User: What is the target, and where does the binder sit on it?

Reply: It is an immunoglobulin V-set domain-containing protein from the fish group Percomorphaceae, possibly just one domain of it. The site spans several strands and their adjoining loops, mixing hydrophobic and charged side chains.

User: The target sequence is AEVGAVNMTIPNALIRGAVGGEALLSVRYSSFSLDLPVIKWQLQREKAVTVVQSIGTDIIGTLRPEYQDRILVFENGTLLLHNLRLSDDGTYDVEISITDDIFTGEGSITLTVDGRVRNSSV

The starting binder, an antibody Fv, is VH: EVQLQQSGPELVKPGASVKMSCKASGYTDDDAFFNWVKQSHGKSLEWIGRIDPKNGETFYNQKFKGKATLTVDKSSRTAHMELRSLTSADSALYFCVRSPYSETSSLNYWGQGTTVTVSS VL: DILLTQSPAILSVSPGERVSFSCRASQSVGKFLHWYQQRTNGSPRLVIKYASLLESGIPSRFSGSGSGTDFTLSINSVESEDIADYYCQQSSENPYTFGGGTKLEIK

This is the structural model for those sequences.
Amino acid sequence: AEVGAVNMTIPNALIRGAVGGEALLSVRYSSFSLDLPVIKWQLQREKAVTVVQSIGTDIIGTLRPEYQDRILVFENGTLLLHNLRLSDDGTYDVEISITDDIFTGEGSITLTVDGRVRNSSV
Amino acid sequence: EVQLQQSGPELVKPGASVKMSCKASGYTDDDAFFNWVKQSHGKSLEWIGRIDPKNGETFYNQKFKGKATLTVDKSSRTAHMELRSLTSADSALYFCVRSPYSETSSLNYWGQGTTVTVSS
Amino acid sequence: DILLTQSPAILSVSPGERVSFSCRASQSVGKFLHWYQQRTNGSPRLVIKYASLLESGIPSRFSGSGSGTDFTLSINSVESEDIADYYCQQSSENPYTFGGGTKLEIK
């Protein structure tokens, strides 16, 4: 018997983008609940950096300055990060939880951001 | 910024095949799909499919399975589309389009288009 | 396949007027709905992505709104360079589909 109340899958765990472009960090989740999920995205660093936290698509609190006007959260938990910077490179952890479900869905997506000609990385 | 250069116009006979190309130039990342879009004379737009340039993996609109074949030359960053068994219905403008590496992404950069004319 | 219905087929407005383009989906596409401009003899050009995000290089007079099945593209003060065909397109599921387009004319 499955006890997990939030079932999450990540179609593409490795995403590449270019400076100035966009990245869709795509997830899917399912739950027996009709309640809106709490969605949290964090960038792995020495100390985890919170990118965004939301209830459904409603962002909680104030985005960090480096993410202002660059973030969109979708109903399915997907994170859009546009106008990419080299500093966006890294592994992002997502957590989706719903209050009346027992388990939290978790996953990770690695984003590689390529630069331009003079400092060619690839 | 990515530039997409498509091959020139094609005049072909019914029943023949045509193969057109799309070369990405300038700075590009390897994680952008090549998509193909047909624009018919009434200006309607139809998505044909996409190809992953890193591994050649394709996804086709069911309407175009058997009609279109998408391939990619990894070394030259050139995508190709072959249309077979041409009829007058295949006369159209065909766009090569870049999209980010996600199945739900926008179609953000468009080539100039390749005109195919199937003569009667 | 998800059907996108654009209305009206033709919009005629005076320079400086506000105009709105409608796109309706046969089922929910969330915010995976995009708008393209195509000038005569030109290629489509992405204007609004993900329902409401303005693409880089597009004038701020363009805006988009909506979610689910009903979407609107707006130009708050139409200029002559905005004469074009406008298409909506969904990327929520394969195959991607386009609306039939709305032609913008200046009278």

How should I read the outcomes?

Reply: All structures and effects on binding here are computed from a model of the interface, not measured. HC and LC mark the binder's heavy and light chains, each numbered sequentially. Every variant is built on the running best and compared with it.

User: What does LC Y50H do?

Reply: LC Y50, in CDR-L2, hydrogen-bonds to target E22 and packs against E22, L24, F74 and L80. The change is predicted to impair binding. The variant cannot be placed reliably, but the smaller, more polar ring probably covers this hydrophobic patch less well.

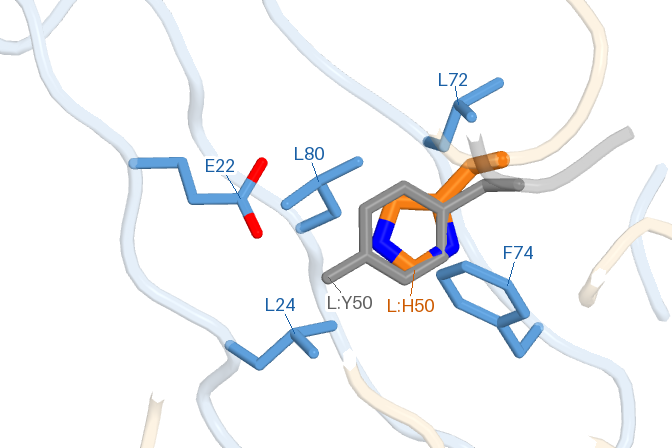
LC Y50H near target E22, L24, F74 and L80, with the old side chain gray, the new orange and target residues blue. In every panel, a dashed line is a polar contact in that particular model; a bond that most other predictions lack is treated as absent in the text.

User: And HC K54R?

Reply: HC K54, in CDR-H2, lies near the like charge of target R16. The modelled interaction gets weaker. The pose is uncertain, though arginine plausibly keeps the repulsion while adding bulk.

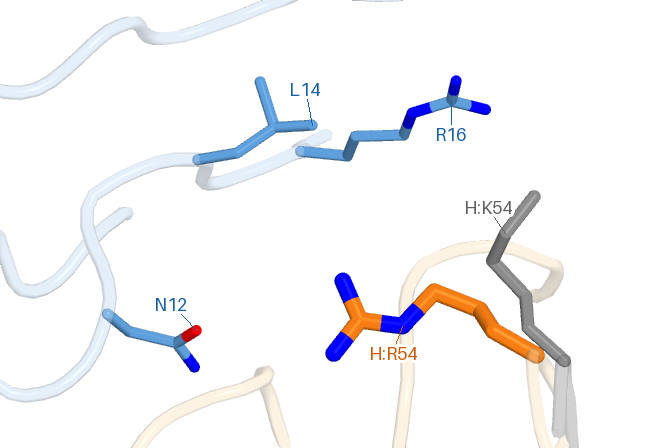
HC K54R, overlaid on the earlier pose, near target N12, L14 and R16.

User: What about LC F32G?

Reply: LC F32, in CDR-L1, rests against target F74. Glycine is predicted to impair binding. No dependable pose emerges, but losing the ring presumably removes that aromatic packing.

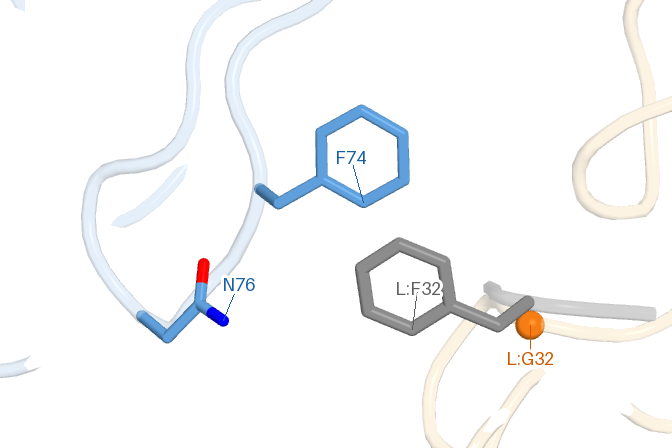
LC F32G, overlaid on the earlier pose, near target F74 and N76.

User: How does HC T104F fare?

Reply: HC T104, in CDR-H3, only grazes target L24. The modelled interaction gets much stronger, and this variant becomes the running best. The phenylalanine packs on target S26 and R28, and the pose shifts. HC S102 gains a hydrogen bond to target L24's backbone, while HC E103 meets target P11 and hydrogen-bonds through its own backbone to S26. LC Y50 stops packing on target E22. The ring likely fills space that threonine leaves empty, seating the whole loop better.

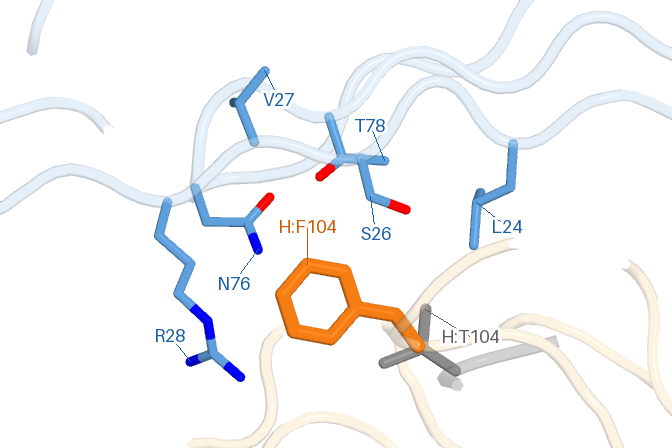
HC T104F near target L24, S26 and R28.

User: What happens with LC K49P?

Reply: LC K49, a framework residue, forms a salt bridge with target E22. Proline is predicted to impair binding severely. There is no trustworthy pose, but proline removes the charge and may distort the backbone beside LC Y50.

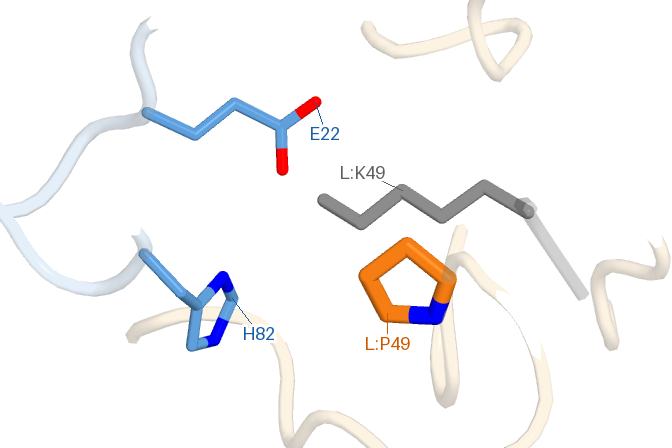
LC K49P near target E22 and H82.

User: And LC Y50R?

Reply: The tyrosine now hydrogen-bonds to target E22 and lies against L24, F74 and L80. The modelled interaction gets much weaker, leaving the pose unresolved. Arginine could in principle pair with E22, but probably suits the hydrophobic residues poorly.

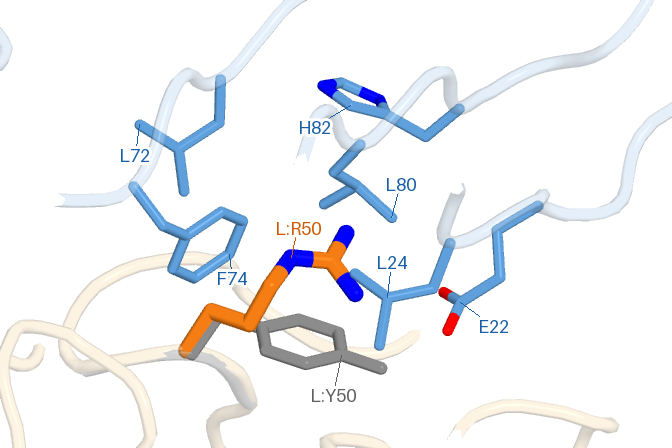
LC Y50R, overlaid on the earlier pose, near target E22, L24, F74 and L80.

User: What does LC G30K do?

Reply: LC G30, in CDR-L1, just brushes target E75. Lysine is predicted to impair binding sharply, despite the opposite charges. Without a reliable pose, one can only suspect that the long side chain does not fit.

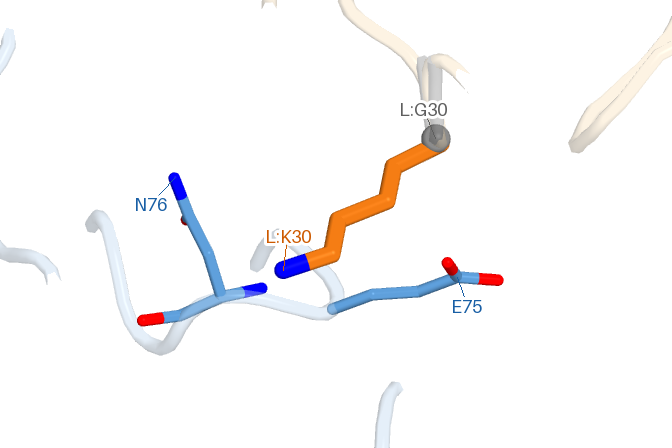
LC G30K, overlaid on the earlier pose, near target E75 and N76.

User: How about HC Y101F?

Reply: HC Y101, in CDR-H3, packs against target I15. Predicted binding is essentially unchanged, so the tyrosine stays. Phenylalanine contacts target N12 instead, and the hydroxyl appears to matter little.

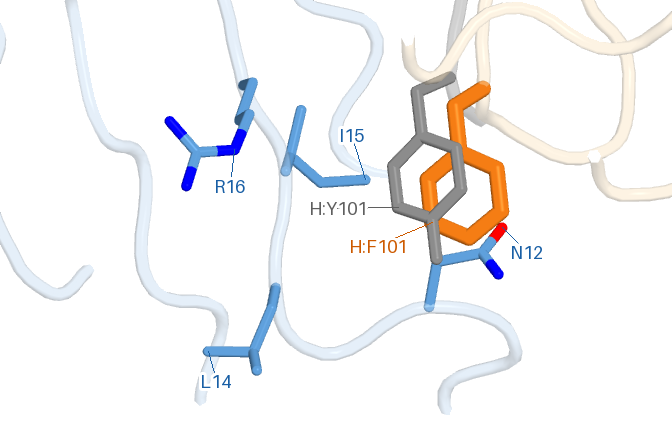
HC Y101F near target N12 and I15.

User: And LC G30D?

Reply: The glycine, again, makes only faint contact with target E75. Aspartate is predicted to improve binding and joins HC T104F in the running best. It packs on target F74 and E75 and hydrogen-bonds to E75's backbone. Elsewhere, LC L53 gains contact with target H82, and HC Y101 leaves target I15. The short side chain's fit and hydrogen bond seem to outweigh the nearby like charge of E75.

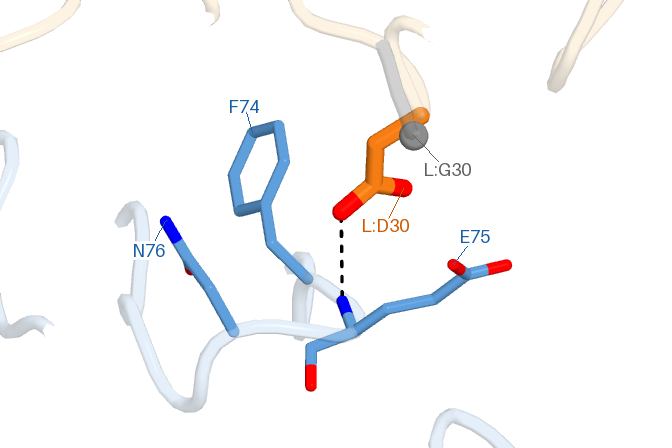
LC G30D near target F74, E75 and N76.

User: What about LC D30Y?

Reply: That replaces the aspartate's packing on target F74 and E75 and its bond to E75's backbone. The modelled interaction gets weaker. Tyrosine keeps only the E75 packing, although LC Y50 gains a hydrogen bond to target E22. Relieving the like charge apparently does not repay the lost contacts.

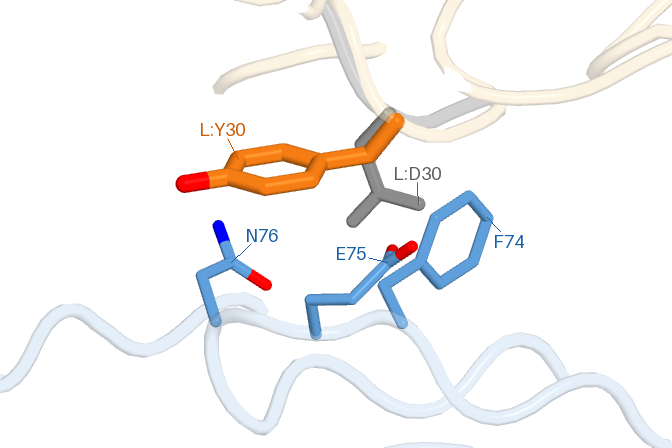
LC D30Y near target F74, E75 and N76.

User: What happens with HC Y101R?

Reply: In the running best, HC Y101 packs on target N12 and hydrogen-bonds to it. Arginine is predicted to improve binding and is carried forward. It only skims target N12, L14 and I15, so the contacts do not explain the gain.

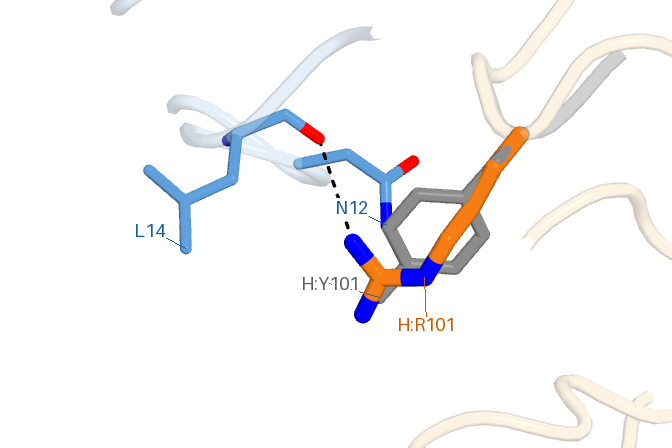
HC Y101R near target N12 and L14.

User: How does LC Y50I fare?

Reply: Here the tyrosine covers target L24, F74 and L80. The modelled interaction weakens. Isoleucine reaches only F74, while HC F104 picks up target N76. Together with histidine and arginine, this suggests the patch needs a broad, largely nonpolar ring, and hydrophobicity alone is not enough.

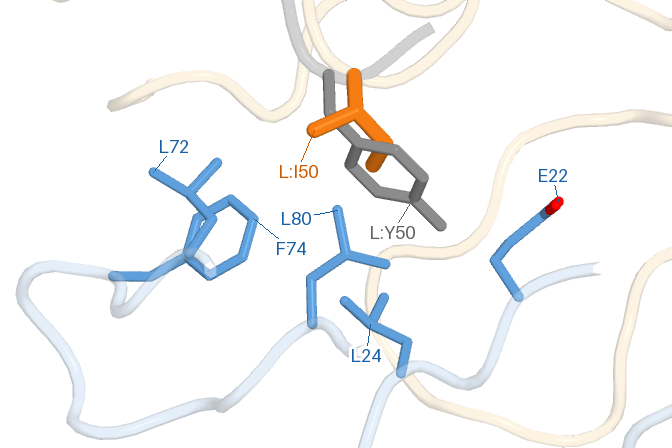
LC Y50I near target L24, F74 and L80.

User: And LC F32K?

Reply: LC F32 now packs on target F74, N76 and T78. Lysine is predicted to impair binding heavily. It retains only F74, and the pose shifts. HC S102 loses its bond to target L24's backbone, and HC E103 its hold on target P11 and S26. New contacts with target E22 and H82 do not compensate. As with glycine, the missing ring is the likely cause, and it may help position the whole binder.

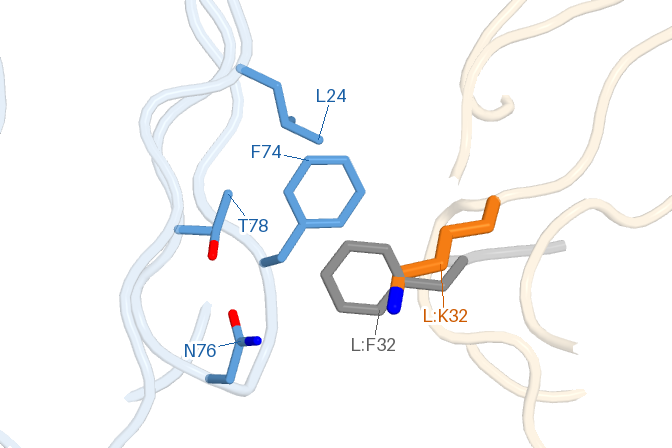
LC F32K near target F74, N76 and T78.

User: What does HC S102D do?

Reply: HC S102 packs on target L24 and hydrogen-bonds to its backbone and to S26. The modelled interaction stays about level, so serine remains. Aspartate keeps the packing and the S26 bond but not the backbone bond, and HC E103 loses its contacts with target P11 and S26. Meanwhile LC D30 and LC K31 bond to the backbones of target N76 and V73, respectively, and LC L53 meets target L72. Gains and losses seem to cancel.

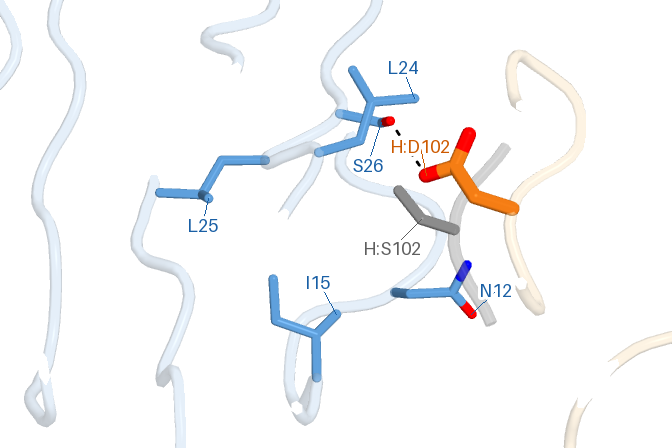
HC S102D near target L24 and S26.

User: Which design comes out best overall?

Reply: The one combining HC Y101R/T104F with LC G30D. It is predicted to bind far more strongly than the start, with a confidently modelled interface.

Its sequence is VH: EVQLQQSGPELVKPGASVKMSCKASGYTDDDAFFNWVKQSHGKSLEWIGRIDPKNGETFYNQKFKGKATLTVDKSSRTAHMELRSLTSADSALYFCVRSPRSEFSSLNYWGQGTTVTVSS VL: DILLTQSPAILSVSPGERVSFSCRASQSVDKFLHWYQQRTNGSPRLVIKYASLLESGIPSRFSGSGSGTDFTLSINSVESEDIADYYCQQSSENPYTFGGGTKLEIK

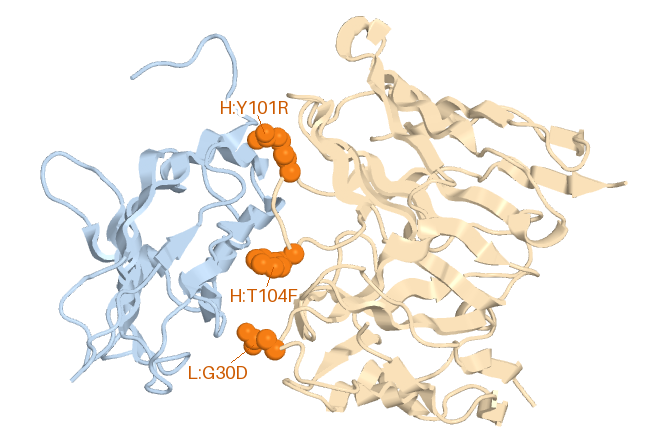
The final complex, with the target pale blue, the binder pale orange and side chains that differ from the start as orange spheres.

User: So what does this target want from a binder?

Reply: The predictions favor aromatic rings at three positions: LC Y50 over target L24, F74 and L80, LC F32 against target F74, N76 and T78, and HC F104 on target S26 and R28.

Polar contacts surround them. LC K49 pairs with target E22, and HC E103, never varied, with target R28. LC position 30 favors a short hydrogen-bond acceptor, aspartate, for target E75's backbone. HC position 102 accepts serine or aspartate beside target S26, and HC position 101 prefers arginine for unclear reasons.

The predictions argue against smaller or charged replacements for the two LC rings, proline at LC 49, long or bulky side chains at LC 30, and arginine at HC 54 near target R16. Charge alone is a poor guide, since beside target E75 aspartate is favored over lysine.